Mutations at the interface between a minibinder and a Bacillaceae pullulanase

The target is pullulanase from Bacillaceae, possibly just one domain of it: MEITSHTVEKIEDPTGILIGDRYEFILQIEVPEDDDLYSEKGVYLKAIIAAVDDAVRVAQYQFFENVTNEYIDLELEDDEKEFIADYCKQQLE

The starting design is an 89-residue helical minibinder: SLSELERIKLAFKEVLDELAENGTPSEAKIRRFLDEIKNSKYGVAYETVKKLMYDPRFIKSLADMAQRGQSDEIIKRYEAFLKRELAAQ

In silico complex, binder last:
């Protein structure tokens, strides 16, 4: 799994009830052709990233196909979540 | 009987419990929660809270926190928010 580009937007909370900060990342993803996530059109991940102190985690995510924007009902493995979280943390530094 | 604030906090806890279990809240419990705010001295906060409860990214963030056992802290922060809104009126 490789991330080729991203966008990031901070989610505003005027009430102050969320613990830490939240960001929406949109990540362009490349995987091998034999991966269930593979698409010739490409895929992107919309992720809610929680940043609390120095810790960053994937709070919620959904995969979509580029061009069609169709939802892909697949899950991240634990090592993939860690990879995504580490990437996003580097972009927030 | 329960105070207005206690009724609001109870209604919010019911929303958070559903978020923890299901990832999404029932429309009925959201409406009950919003009605308790609207019909109370904290009504000044109603429009702000309503907007956030129907914002998908905010709801997903609440669900994450509730699933991590953080509902009591969320409720505490929400009470502080309501009191600040009332004081600023």
């Amino acid at each position: 799994m490789e991330i080729t580009s991203h966008t990031v937007e901070k989610i505003e909370d005027p009430t102050g009830i969320l613990i830490g900060d939240r960001y929406e990342f949109i990540l362009q993803i490349e995987v091998p052709e034999d991966d269930d996530l593979y698409s010739e059109k490409g895929v992107y991940l919309k992720a809610i990233i929680a940043a609390v102190d120095d810790a960053v985690r994937v709070a919620q995510y959904q995969f979509f196909e580029n061009v069609t924007n169709e939802y892909i009902d697949l899950e991240l493995e634990d090592d993939e979540k860690e990879f995504i979280a580490d990437y996003c943390k580097q972009q927030l530094e | 009987s329960l105070s207005e604030l206690e009724r609001i906090k109870l209604a919010f806890k019911e929303v958070l419990d559903e978020l923890a279990e299901n990832g999404t809240p029932s429309e009925a419990k959201i409406r009950r929660f919003l009605d308790e705010i609207k019909n109370s001295k904290y009504g000044v906060a109603y429009e702000t809270v309503k907007k956030l409860m129907y914002d998908p990214r905010f709801i997903k963030s609440l669900a994450d926190m509730a699933q991590r056992g953080q509902s009591d802290e969320i409720i505490k922060r929400y009470e502080a928010f309501l009191k600040r809104e009332l004081a600023a009126q």

The site has two parts. A target loop from Ile11 to Ile19 offers backbone groups and a hydrophobic stretch, Ile17, Leu18 and Ile19. Beside it, strands carry charged and polar residues, including Glu9, Arg22, Glu24, Arg57 and Gln60. Binder helix 4 spans strands and loop, while helix 5 lies along the loop.

All structures and outcomes here are computed predictions, not measurements. Each variant adds one binder mutation to the running best, initially the starting design, and is compared with it.

1. p.Arg77Lys scores far below the starting design. Binder Arg77, on helix 5, lies against target Ile17 and Ile19 and hydrogen-bonds to the backbone of Leu18. The variant has no reliably predicted placement, so its contacts are unknown. Lysine keeps the charge, which suggests that arginine's reach and flat guanidinium group are what matter.

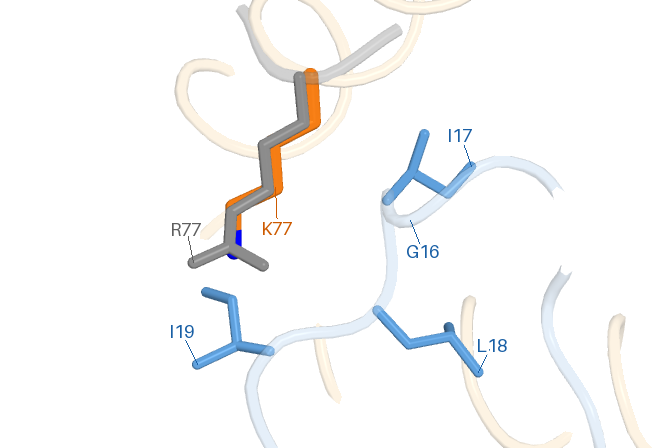
p.Arg77Lys laid onto the earlier pose, with the old side chain gray, the new one orange and target Gly16 to Ile19 blue. These views use one predicted model apiece and draw its polar contacts as dashes; the text goes by what most predictions agree on, which may be fewer bonds.

2. p.Ser61Glu is predicted to be harmful. On helix 4, serine touches target Leu18 and Arg22. Glutamate keeps both and adds a salt bridge to Arg22 and a hydrogen bond to target Gln60. However, binder Arg57 loses its salt bridge with target Glu9, and binder Phe58 leaves target Asp13, so the larger residue may fit at its neighbors' expense.

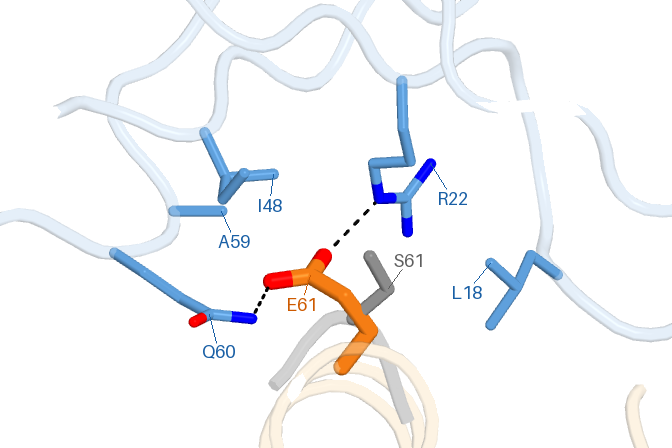
p.Ser61Glu among target Leu18, Arg22, Ile48 and Gln60.

3. p.Met65Gln brings a large predicted loss. Methionine on helix 4 rests against target Leu18, Ile19 and Arg22. No trustworthy arrangement emerges for the variant, but glutamine is similar in length, so its polar amide is probably a poor match for this largely hydrophobic patch.

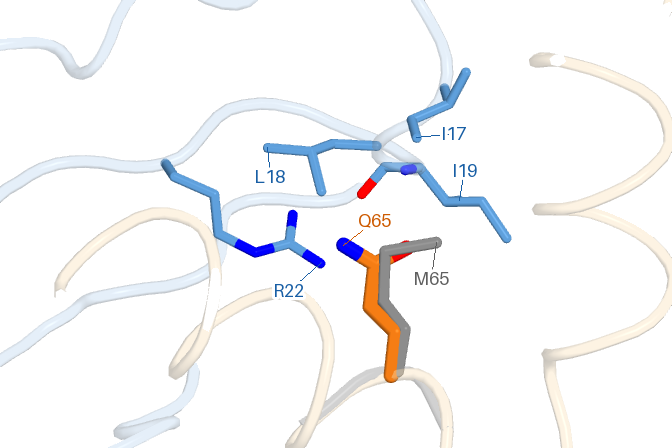
p.Met65Gln superimposed on the earlier pose, near target Leu18, Ile19 and Arg22.

4. With p.Lys60Arg, predicted affinity increases. Lysine on helix 4 simply touches target Gln60, whereas arginine also hydrogen-bonds to it. The broader guanidinium group may engage this part of the strand more easily. This variant becomes the running best.

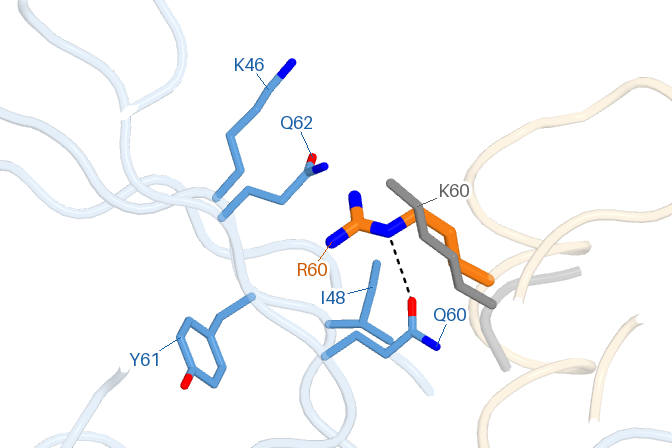
p.Lys60Arg facing target Lys46, Ile48, Gln60 and Gln62.

5. p.Phe58Met scores level with the running best. The ring on helix 4 contacts target Asp13, Ile17 and Leu18. Methionine keeps Asp13 and Leu18 but gives up Ile17, and binder Ser61 loses touch with Leu18. A flexible hydrophobic chain seems an adequate substitute, but with no advantage, Phe58 stays.

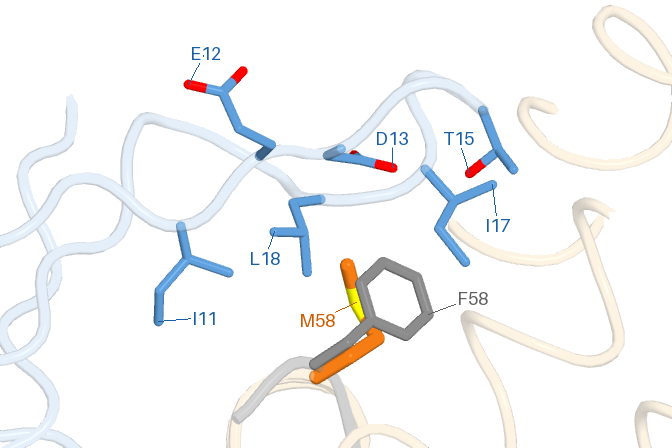
p.Phe58Met beside target Asp13, Ile17 and Leu18.

6. p.Arg60Glu is predicted to be harmless, with no gain either. Glutamate still meets target Gln60 but lacks the hydrogen bond. Apparently neither that bond nor a positive charge is essential, which cautions against explaining variant 4 by the bond alone. The binder keeps Arg60.

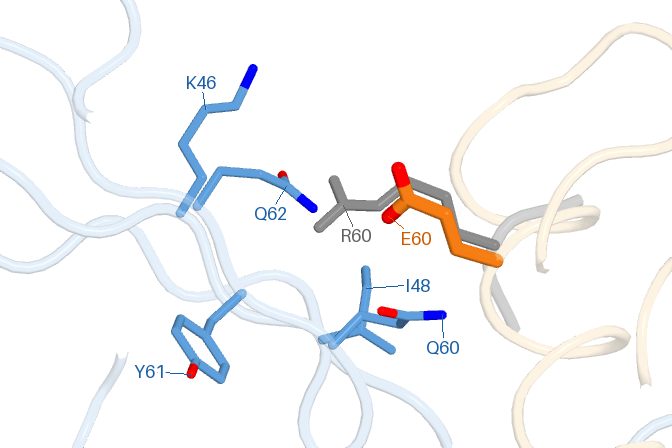
p.Arg60Glu with target Lys46, Ile48, Gln60 and Gln62.

7. For p.Phe81Thr, the predicted effect is neutral. Like phenylalanine, threonine on helix 5 sits against target Thr15, and it adds a hydrogen bond to that residue's backbone. Binder Arg77 gains backbone bonds to the loop, while binder Arg84 loses its own and binder Asp64 loses its salt bridge with target Arg22. These shifts may cancel out, and Phe81 is retained.

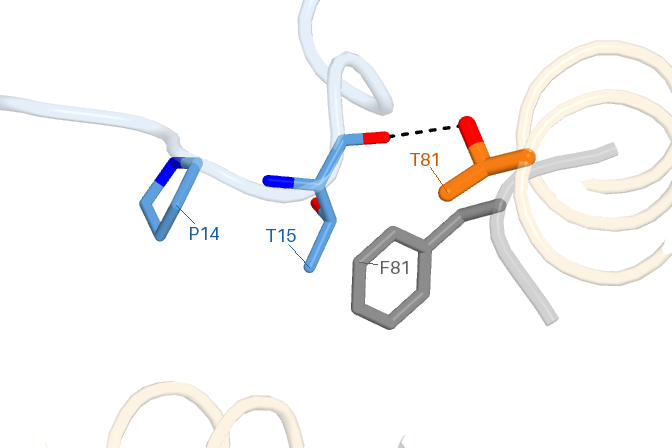
p.Phe81Thr next to target Pro14 and Thr15.

8. p.Phe58Trp gives a predicted gain. Tryptophan preserves the contacts with target Asp13, Ile17 and Leu18 and adds a hydrogen bond to Asp13. Its indole NH, a donor that phenylalanine and methionine lack, plausibly suits a spot where an acid borders hydrophobic residues. Elsewhere, binder Arg77 gains a bond to the backbone of target Gly16, and binder Ile74 eases away from Ile17. Trp58 joins Arg60 in the running best.

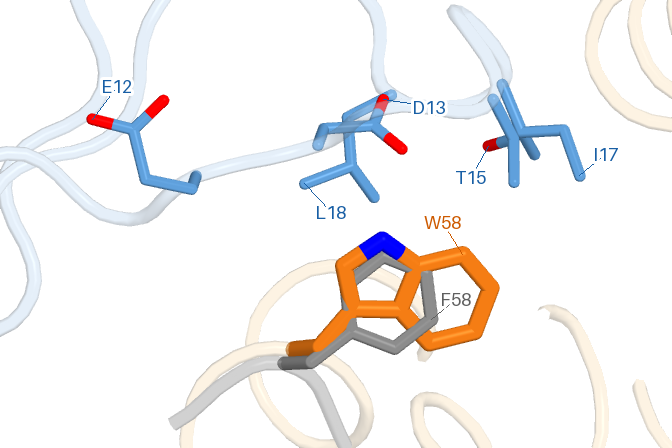
p.Phe58Trp alongside target Asp13, Thr15, Ile17 and Leu18.

9. Predicted affinity decreases with p.Arg68Glu. Binder Arg68, on helix 4, sits close to target Arg57, so reversing its charge might be expected to help. Yet glutamate touches that arginine without forming a salt bridge, and binder Arg77 loses its bond to target Gly16. That distant change may contribute, but the local contacts do not explain the result.

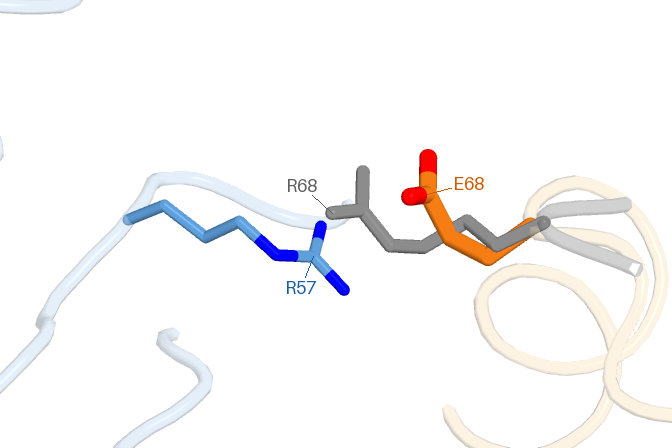
p.Arg68Glu opposite target Arg57.

10. The predicted effect of p.Arg77Pro is strongly negative. Arginine bonds to the backbone of target Gly16 and Leu18 and lies across Ile17 and Ile19, whereas proline retains only the Ile17 contact. Proline may also distort helix 5, although the lysine result suggests that losing arginine is costly in itself.

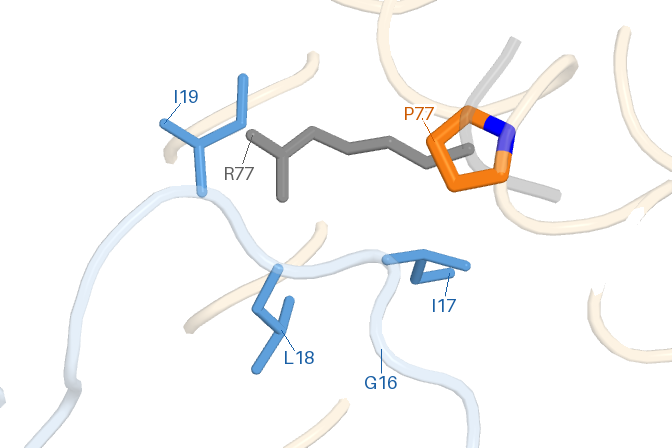
p.Arg77Pro by the target loop from Gly16 to Ile19.

11. p.Tyr78Val leaves predicted affinity about where it was. Both side chains reach target Ile17 from helix 5, and no other contacts change. A smaller hydrophobic group seems sufficient, with little need for the ring or hydroxyl. The mutation is not carried forward.

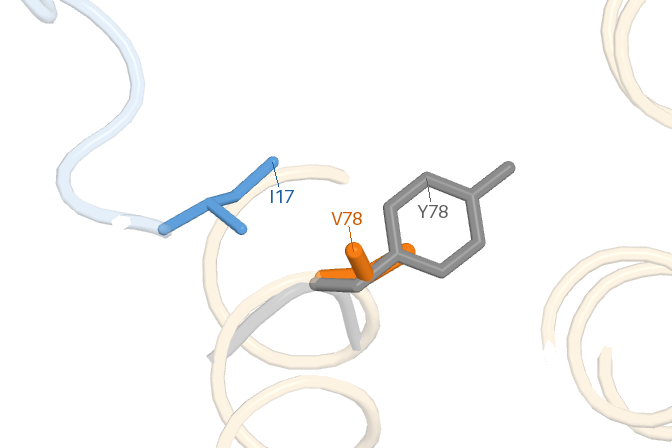
p.Tyr78Val with target Ile17.

12. p.Phe81Asn is predicted to be very harmful. Asparagine still touches target Thr15, but binder Arg84 loses its bond to the Thr15 backbone. Threonine at position 81 causes that same loss without a penalty, perhaps because it supplies its own backbone bond and a methyl group for packing. Asparagine provides neither here.

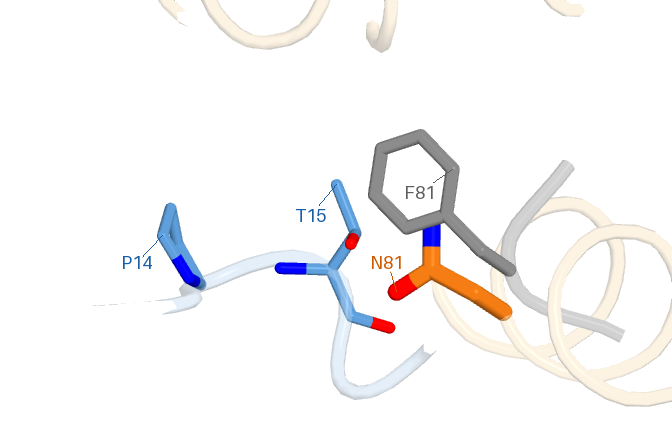
p.Phe81Asn near target Pro14 and Thr15.

13. p.Arg60Pro scores far below the running best. In the current model, arginine lies against target Ile48 and Gln60, and proline reaches only Gln60. Since glutamate is tolerated with just that contact, the likelier cause is the backbone: proline lacks the amide hydrogen a helix uses and may disrupt helix 4.

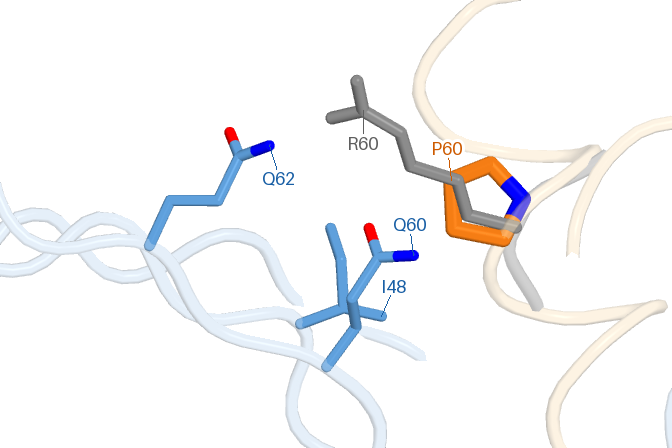
p.Arg60Pro across from target Ile48, Gln60 and Gln62.

14. A large predicted loss follows p.Met65Tyr. Tyrosine keeps methionine's contacts with target Leu18, Ile19 and Arg22, and even adds hydrogen bonds to Arg22 and the Ile19 backbone. Binder Leu52 loses target Thr15, but the contacts hardly account for so steep a drop. The rigid, polar-tipped ring may fit poorly where methionine can adapt.

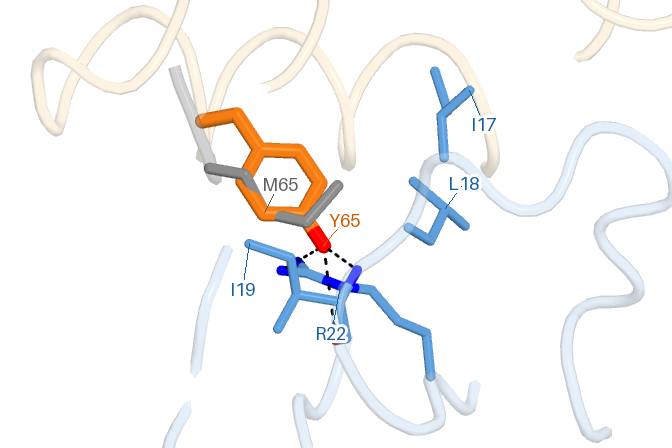
p.Met65Tyr amid target Ile17, Leu18, Ile19 and Arg22.

15. p.Ile74Ala is predicted to be helpful. Isoleucine on helix 5 only grazes target Ile17 and Ile19, and alanine just brushes Ile17. The larger changes are elsewhere: binder Phe12, Thr48 and Arg77 gain packing against target Ile17, Pro14 and Gly16, respectively, while binder Met65 leaves target Arg22. Removing bulk may let the binder settle around the loop. Ala74 enters the running best.

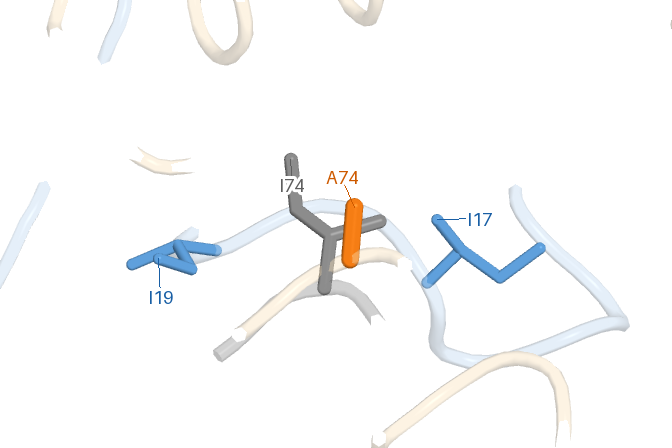
p.Ile74Ala beside target Ile17 and Ile19.

16. With p.Arg57Tyr, predicted affinity decreases sharply. The binder's Arg57, on helix 4, forms salt bridges with target Glu9 and Glu24 and rests on Ile11 and Ile48. Tyrosine keeps Ile11 and hydrogen-bonds to Glu24, but loses the salt bridges and Ile48. A neutral hydroxyl appears to be no substitute for a positive charge at this acidic patch.

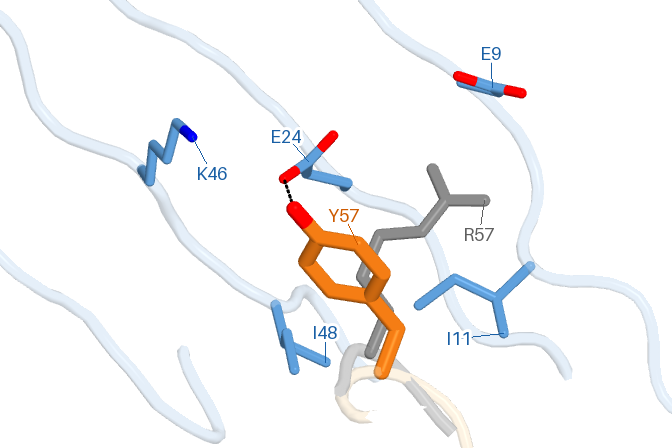
Binder p.Arg57Tyr among target Glu9, Ile11, Glu24 and Ile48.

17. p.Ala63Thr scores about the same as the running best. Either residue on helix 4 makes only glancing contact with target Gln60, so the added hydroxyl and methyl probably have little to engage. Ala63 stays.

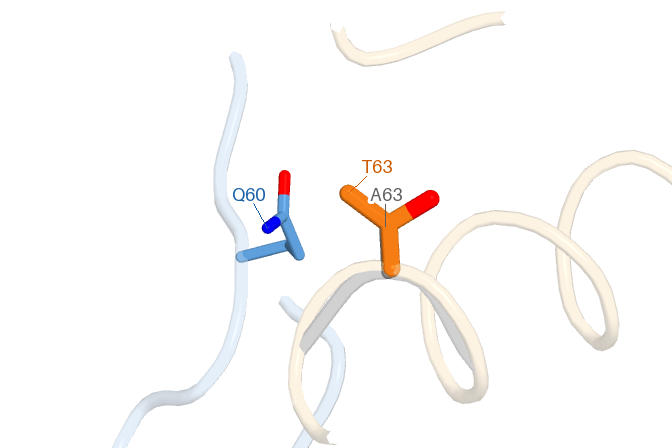
p.Ala63Thr near target Gln60.

The best design overall is variant 15, which carries p.Phe58Trp/p.Lys60Arg/p.Ile74Ala and scores far above the starting design, with a confidently predicted interface: SLSELERIKLAFKEVLDELAENGTPSEAKIRRFLDEIKNSKYGVAYETVKKLMYDPRWIRSLADMAQRGQSDEAIKRYEAFLKRELAAQ

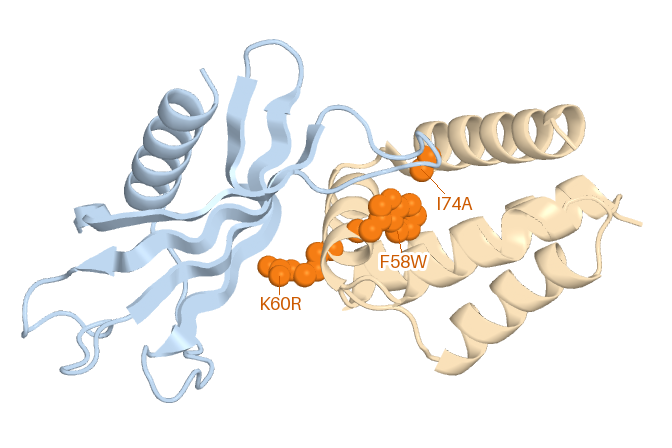
The whole final complex, with the target pale blue, the binder pale orange and the side chains that differ from the start as orange spheres.

Against this target, the predictions favor a binder anchored by Arg57, Met65 and Arg77. Binder Arg57 supplies positive charge to target Glu9 and Glu24. Met65 lays a flexible hydrophobic chain on target Leu18 and Ile19, and Arg77 hydrogen-bonds to the loop backbone while covering its isoleucines. Every replacement tried at these positions brings a large predicted loss, even lysine for Arg77.

Around these anchors, the predictions prefer tryptophan at binder position 58, where it combines packing with a bond to target Asp13, and a small residue, alanine, at 74. Position 60 does better with arginine than lysine, though glutamate serves about as well as arginine. Position 81 accepts phenylalanine or threonine against target Thr15, while 78 tolerates valine and 63 threonine.

The changes to avoid in the binder are proline within the contacting helices, glutamate at 61 or 68, glutamine or tyrosine at 65, and asparagine at 81. Extra hydrogen bonds alone are a poor guide, as Glu61 and Tyr65 show. The predictions favor adding polar contacts where the existing salt bridges and the fit around the hydrophobic loop are preserved.